Engineer: The surface this minibinder covers is a patch of helices, loops and strands on a PadR N-terminal domain-containing transcription regulator from Lactobacillales.

The target is MKETQMLKGLLEGCVLALIQQGAGEIYGYELVQRLKASGFTTIVGGTIYPLLQKLEKNQLIKGEMRKSPEGPDRKYFTLTTLGEQSLADFQRQWREMEGKVNRLLGGNEA

The starting binder is SPPSSKEEELAILELLLRRAKLLAGESPEARRFYERMQRAFERIRRAGAEGASEEDFFEALDAFYDLVEAAQREAARRRRQ

Predicted structure:
């Protein structure tokens, strides 16, 4: 199984977490770079930008175009109230899933 | 051997640009978006060939995807009319 197939169900939660951590100062290029820095080195913009469009369409994030003094205008992202709730649900579900999987794989971390 | 991250990005942009070209005849707006995307793509390809920094390459990539989103919004607006 390829990493990207395993990641498919988790990537939405990871992106929401990065947008929350960005506190209104994060845009698509930085998301890609932060995912790579976290070890997802095969992530490309072709995966992330459509995901951002989906999250915005589903009202989990809000994008705002801002002028940049050093380059092109950029779309910056923040979580909506629904996005914050979705992230909290994901974090809880992940902790539960991690515990179950670790138990079966012989790990003892919850 | 698998393509580099930049090669994968460029391949995706080429597919998007070909689709935009096919749609360019549908309206003056679609043609204008295609022309802007064509110029943005050429900047990205040239930057990659000239060894631009990863930051410069991905900044240009970010701008390209903003054009794609704008084009998609305009197309959706036209379909609702």
């Amino acid at each position: 199984m390829k990493e990207t197939q395993m990641l498919k169900g988790l990537l939405e939660g990871c992106v929401l977490a990065l947008i929350q951590q960005g506190a209104g100062e994060i845009y698509g290029y930085e998301l890609v770079q932060r995912l790579k820095a976290s070890g997802f080195t095969t992530i490309v913009g072709g995966t992330i930008y459509p995901l951002l469009q989906k999250l915005e369409k589903n009202q989990l994030i809000k994008g705002e175009m801002r002028k940049s003094p050093e380059g092109p205008d950029r779309k910056y992202f923040t979580l909506t109230t629904l996005g914050e709730q979705s992230l909290a649900d994901f974090q809880r579900q992940w902790r539960e899933m991690e515990g179950k999987v670790n138990r079966l794989l012989g790990g003892n971390e919850a | 051997s698998p393509p580099s991250s930049k090669e994968e990005e460029l391949a995706i942009l080429e597919l998007l640009l070909r689709r935009a070209k096919l749609l360019a005849g549908e309206s003056p707006e679609a043609r204008r978006f295609y022309e802007r995307m064509q110029r943005a793509f050429e900047r990205i390809r040239r930057a990659g060939a000239e060894g631009a920094s990863e930051e410069d390459f991905f900044e240009a990539l970010d701008a390209f995807y903003d054009l794609v989103e704008a084009a998609q919004r305009e197309a959706a607006r036209r379909r609702r009319q």

Analyst: Every structure and binding effect we discuss is computed, not measured. Each trial alters the baseline, the best binder so far. The starting design has no reliable pose, so its contacts are unknown.

Engineer: What do p.Phe58Arg and p.Glu69Tyr do together in the binder's third helix?

Analyst: Computed binding goes down. The pose stays uncertain, so contacts offer no explanation.

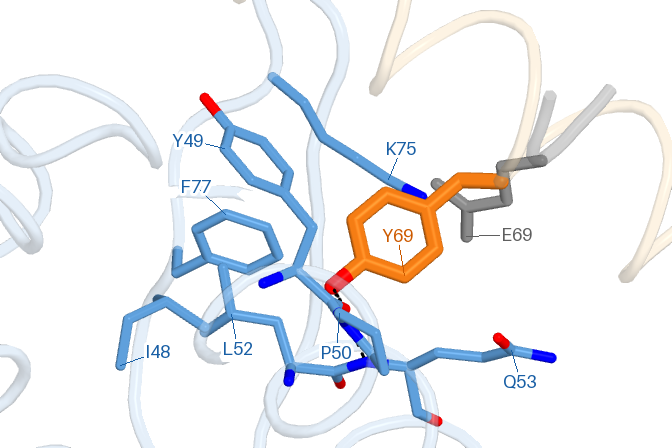
Binder p.Glu69Tyr near target Tyr49, Pro50 and Gln53, with the old side chain gray, the new one orange and target residues blue. Dashes in these pictures mark polar contacts in a single prediction; the text follows the consensus of the predictions, so the two can differ.

Engineer: And removing a hydroxyl in that helix, with p.Tyr65Phe?

Analyst: Predicted binding is weaker, again without a dependable pose to interpret.

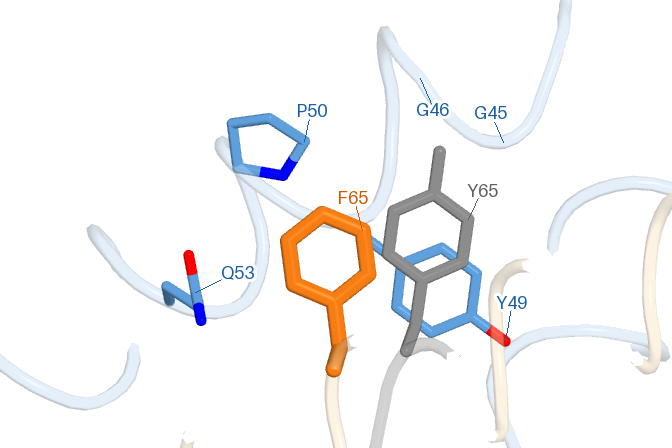
Binder p.Tyr65Phe near target Gly46, Tyr49 and Pro50.

Engineer: What about the neighboring pair p.Phe58His and p.Glu59Leu?

Analyst: The modelled interaction gets much stronger, and this becomes the baseline. A credible pose emerges: His58 rests against target Tyr29, Val32 and Tyr49, hydrogen-bonding to Tyr49, while Leu59 meets target Pro72. A polar ring plausibly suits the tyrosines, and leucine the nonpolar proline, but neither substitution is tested alone.

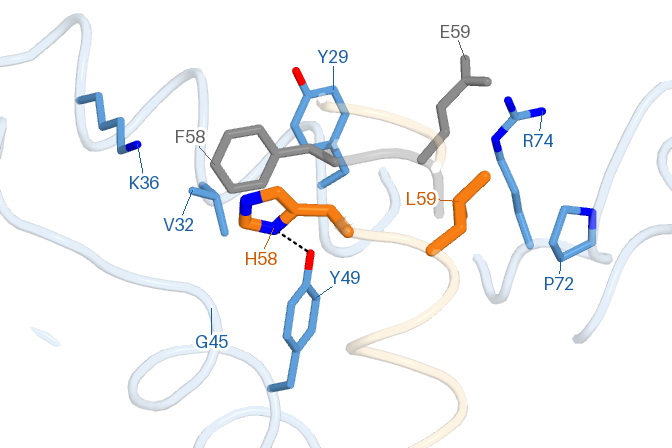
Binder p.Phe58His and p.Glu59Leu with target Tyr29, Val32, Tyr49 and Pro72.

Engineer: Binder Ala60, also in helix three, makes no lasting target contact. How does p.Ala60Tyr fare?

Analyst: Computed binding drops sharply, and the pose becomes unreliable. The contacts don't say why.

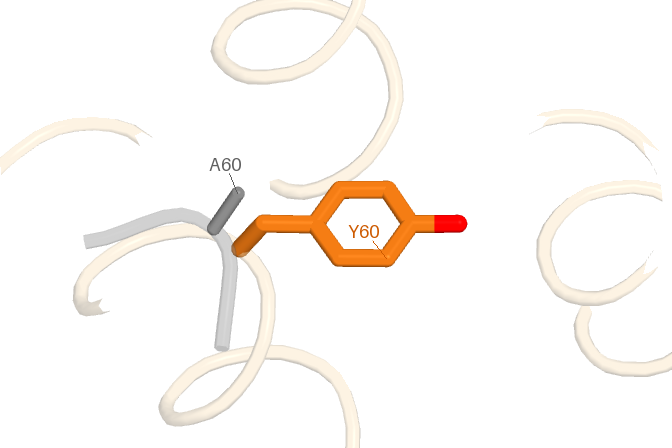
Binder p.Ala60Tyr, with no target residue close enough to draw.

Engineer: In the first helix, binder Glu9 touches target Val44 and hydrogen-bonds to the backbone of Gly45 and Gly46. What about p.Glu9Asp?

Analyst: Predicted binding is stronger, so Asp9 is carried forward. It keeps those contacts and also lies against target Gly45. The shorter side chain probably holds its carboxylate more snugly against the backbone, which glycines leave exposed.

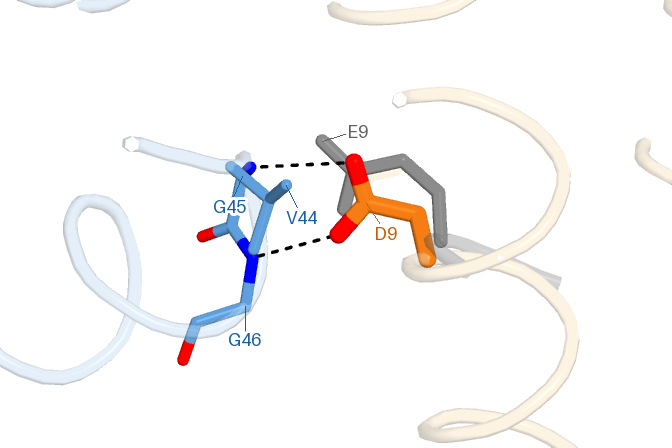
Binder p.Glu9Asp with target Val44, Gly45 and Gly46.

Engineer: Binder Glu54, early in helix three, leans on target Tyr29. Binder Tyr65 covers target Gly46, Tyr49 and Pro50, with a backbone hydrogen bond to Gln53. What follows from p.Glu54Gln with p.Tyr65Glu?

Analyst: The modelled interaction gets far weaker, with no trustworthy pose. Replacing an aromatic ring with a charge may be costly, but either substitution could be responsible.

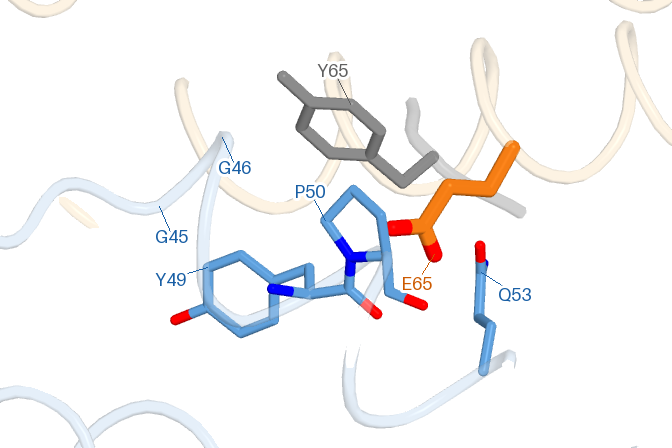
Binder p.Tyr65Glu, overlaid on the earlier pose, near target Gly46, Tyr49 and Pro50.

Engineer: Farther along, binder Glu69 lies against target Gln53. What does p.Glu69Ser do?

Analyst: Computed binding goes down. Ser69 touches and hydrogen-bonds to target Gln53, but binder Tyr65 loses its backbone bond to that residue. The short side chain may trade one bond for a less useful one.

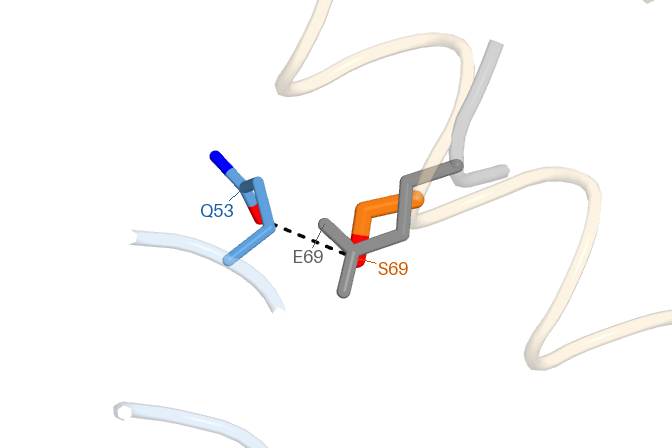
Binder p.Glu69Ser beside target Gln53.

Engineer: Suppose p.Glu54Lys reverses the binder's charge beside target Tyr29?

Analyst: Predicted binding is much weaker, and confidence in the pose is lost. This suggests a preference for an acid, perhaps because target Lys36 is nearby.

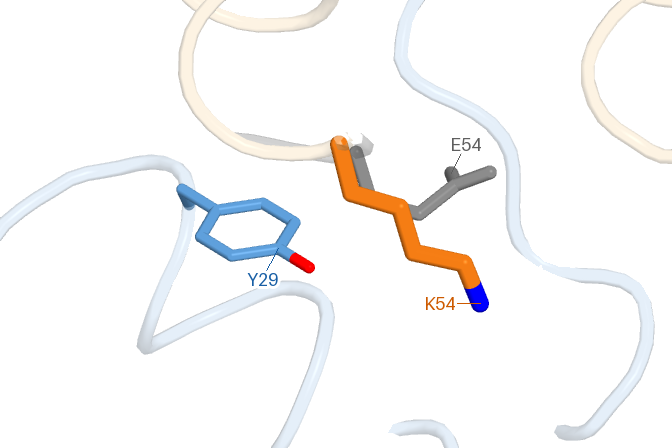
Binder p.Glu54Lys, overlaid on the earlier pose, beside target Tyr29.

Engineer: Binder Glu8, in helix one, touches target Val44, and Glu69 still meets target Gln53. How about p.Glu8Tyr with p.Glu69Thr?

Analyst: The modelled interaction gets weaker. Tyr8 keeps its contact, and Thr69 hydrogen-bonds to target Gln53. Binder Glu54 gains a hydrogen bond to target Tyr29, and binder Asp66 a salt bridge to target Lys75. Yet binder Tyr65 loses its backbone bond, as with serine. That hints at threonine, though Tyr8 may contribute.

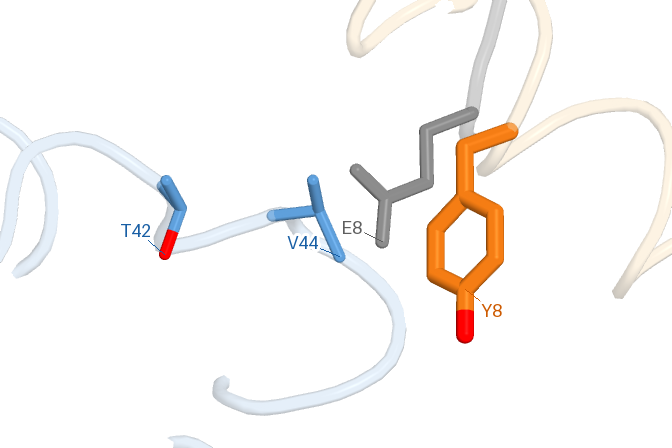
Binder p.Glu8Tyr with target Thr42 and Val44.

Engineer: And p.Glu69Gln, at that same contact with target Gln53?

Analyst: Computed binding is essentially unchanged, and the baseline keeps glutamate. Glutamine makes the same contact, so length seems to matter more than charge.

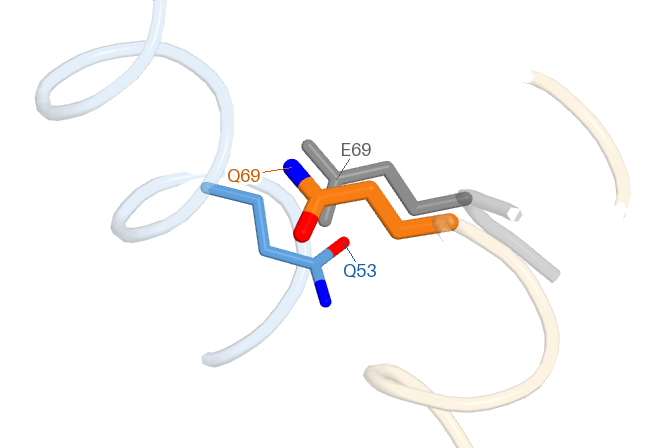
Binder p.Glu69Gln beside target Gln53.

Engineer: Midway along helix three, binder Asp62 sits against target Tyr49. What does p.Asp62Glu bring?

Analyst: Computed binding goes up, and Glu62 joins the baseline. Its partner is still target Tyr49. The extra methylene may fit the ring better or bring the charge nearer target Lys75, although no salt bridge appears.

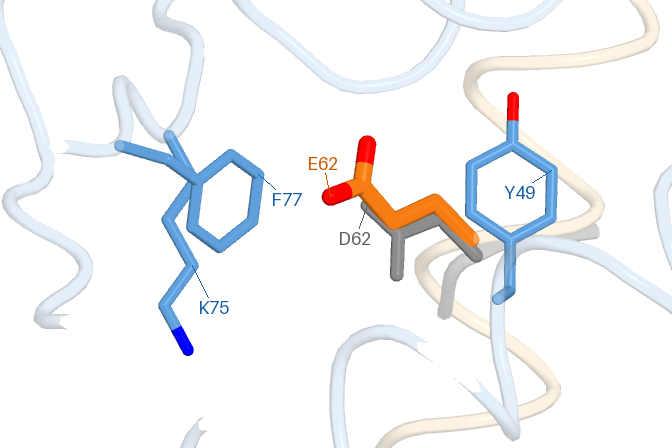
Binder p.Asp62Glu with target Tyr49, Lys75 and Phe77.

Engineer: What if p.Tyr65Asn replaces the binder's ring over target Gly46, Tyr49 and Pro50?

Analyst: Predicted binding is weaker. Asn65 retains target Tyr49 and Pro50 but loses Gly46 and the backbone bond to Gln53. Binder Glu8 and Asp9 leave target Val44, and Asp9 loses its bond to Gly45. Binder Arg36, Glu54 and Leu61 gain contacts with target Met65, Tyr29 and Gly45, respectively. The broad ring probably helps seat the whole binder.

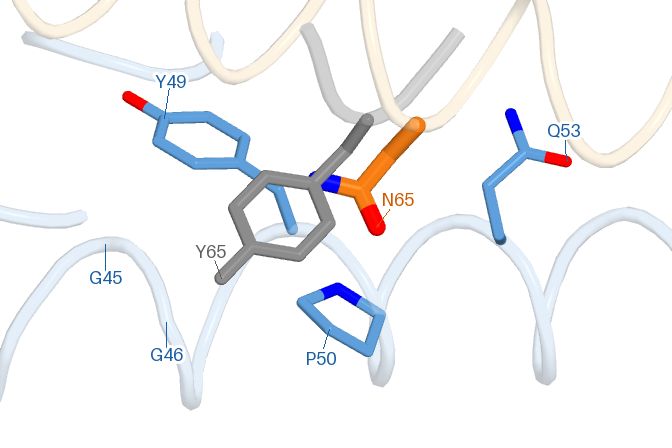
Binder p.Tyr65Asn near target Gly46, Tyr49, Pro50 and Gln53.

Engineer: With Glu62 in place, how does p.Glu69Gln fare against target Gln53?

Analyst: The modelled interaction holds about level, and the contact persists, again suggesting the charge is dispensable. Glutamate stays.

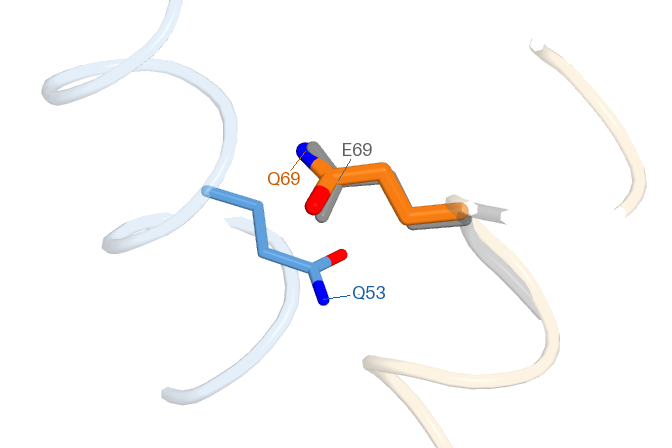
Binder p.Glu69Gln next to target Gln53.

Engineer: Binder Ala60 still has no steady target partner. What does p.Ala60Tyr do on this baseline?

Analyst: Predicted binding is about the same, and alanine stays. Tyrosine finds no partner either. Its earlier penalty evidently depends on the background, perhaps because that pose was less secure.

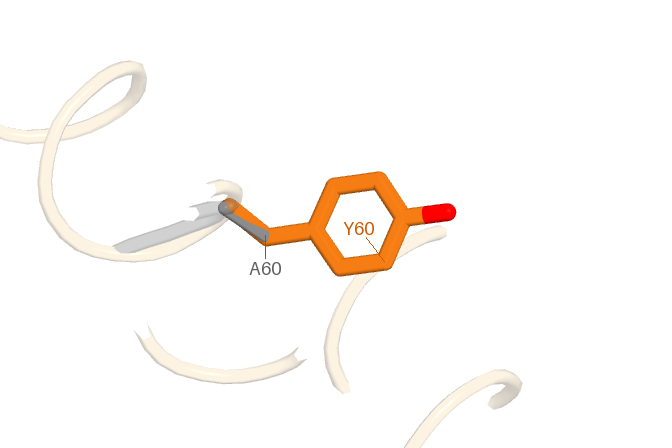
Binder p.Ala60Tyr, with no target residue within drawing range.

Engineer: Binder Glu8 touches target Val44, and binder Leu61, in helix three, touches target Tyr49. What about p.Glu8Asp with p.Leu61Gln?

Analyst: Computed binding goes down steeply. Asp8 loses its contact, while Gln61 still meets target Tyr49. Binder Glu55 loses a hydrogen bond to target Tyr27, though binder Asp66 gains a salt bridge to target Lys75. Shorter reach or a polar group replacing leucine could each be to blame.

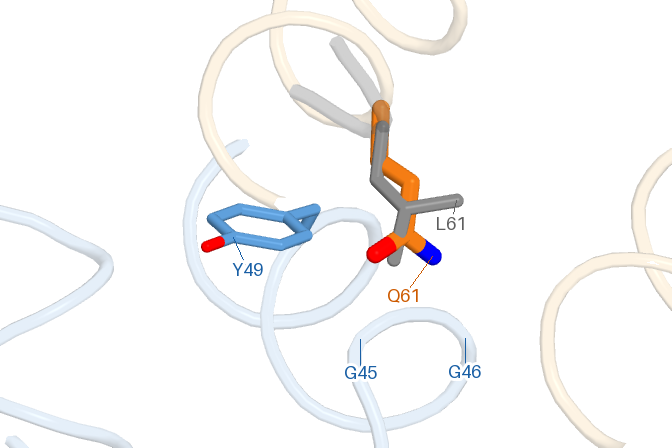
Binder p.Leu61Gln near target Gly45, Gly46 and Tyr49.

Engineer: Binder His58 contacts target Tyr29, Val32 and Tyr49, hydrogen-bonding to Tyr49. What happens with p.His58Tyr?

Analyst: The modelled interaction barely changes, and histidine is kept. Tyr58 has the same partners, with a backbone hydrogen bond to target Tyr49, and binder Glu54 gains a bond to target Tyr29. Either polar ring seems to fit.

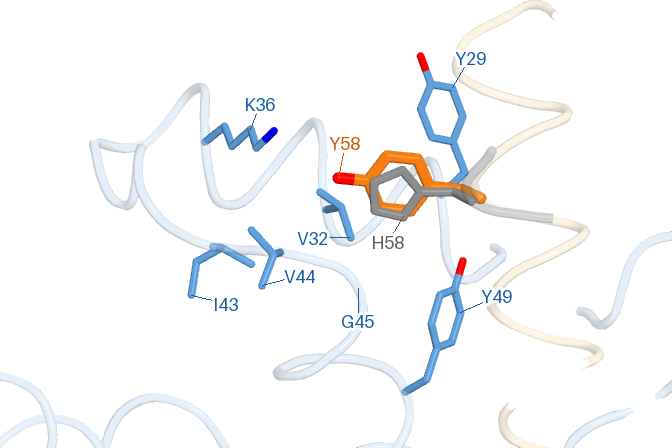
Binder p.His58Tyr among target Tyr29, Val32 and Tyr49.

Engineer: How about p.Glu54Ile, where the binder's glutamate leans on target Tyr29?

Analyst: Predicted binding is weaker, although Ile54 preserves that contact. Together with the lysine result, this suggests the carboxylate supplies something nonpolar contact cannot.

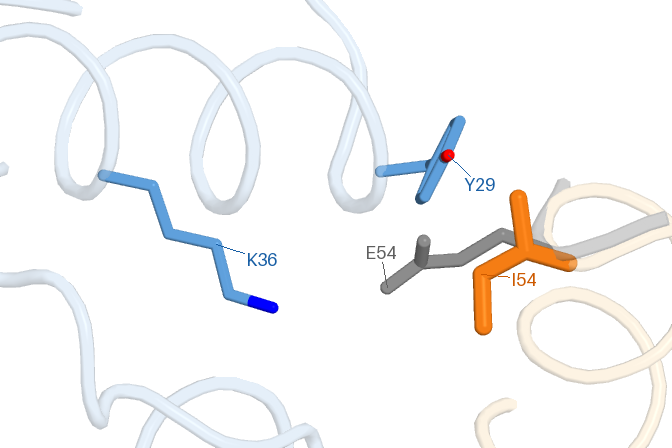
Binder p.Glu54Ile near target Tyr29 and Lys36.

Engineer: Binder Glu62 rests on target Tyr49. What does p.Glu62Trp do?

Analyst: The modelled interaction gets weaker. Trp62 spreads across target Tyr49, Leu52, Lys75 and Phe77, but binder Asp9 no longer lies against target Gly45. Its bulk may shift the binder, or the lost charge may matter.

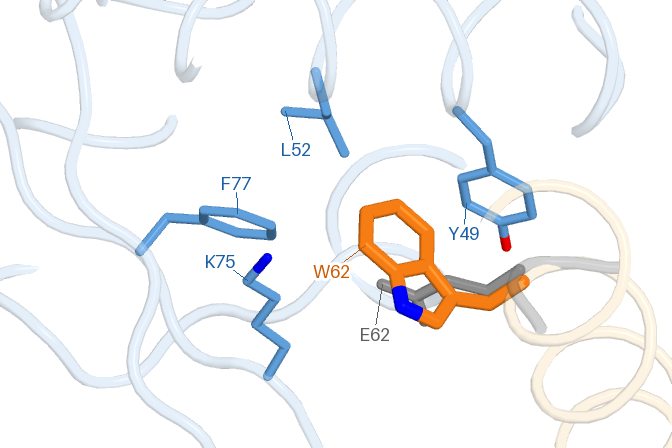
Binder p.Glu62Trp with target Tyr49, Leu52, Lys75 and Phe77.

Engineer: Which design comes out best overall?

Analyst: The one carrying p.Phe58His, p.Glu59Leu, p.Glu9Asp and p.Asp62Glu. Its predicted binding is much stronger than the starting design's, and its modelled interface is confident.

Its sequence is SPPSSKEEDLAILELLLRRAKLLAGESPEARRFYERMQRAFERIRRAGAEGASEEDFHLALEAFYDLVEAAQREAARRRRQ

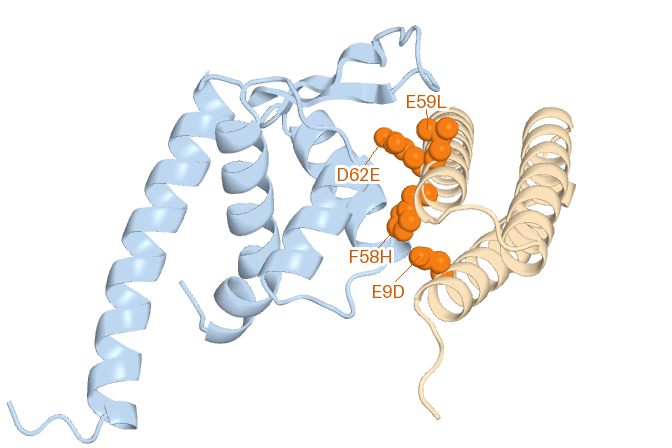
The final complex, with the target pale blue, the binder pale orange and side chains differing from the start as orange spheres.

Engineer: So what does this target want from a binder?

Analyst: The predictions favor a helix gathered around target Tyr49, with histidine or tyrosine at binder position 58, glutamate at 62 and tyrosine at 65. Leu59 and Leu61 add nonpolar contact, though neither is tested alone. In the binder's first helix, the predictions favor a short acid at 9 against the target's glycine backbone, with Glu8 reaching target Val44.

Near target Tyr29, they favor glutamate at binder position 54. The untested binder Glu55 pairs with target Tyr27 and Arg74. Target Gln53 hydrogen-bonds to binder Asp66, also untested, and suits glutamate or glutamine at 69.

The predictions argue against lysine or isoleucine at binder position 54, tryptophan at 62, asparagine at 65 and serine at 69, and tyrosine at 60 brings no benefit. Added contacts do not guarantee stronger computed binding, especially when established ones are lost.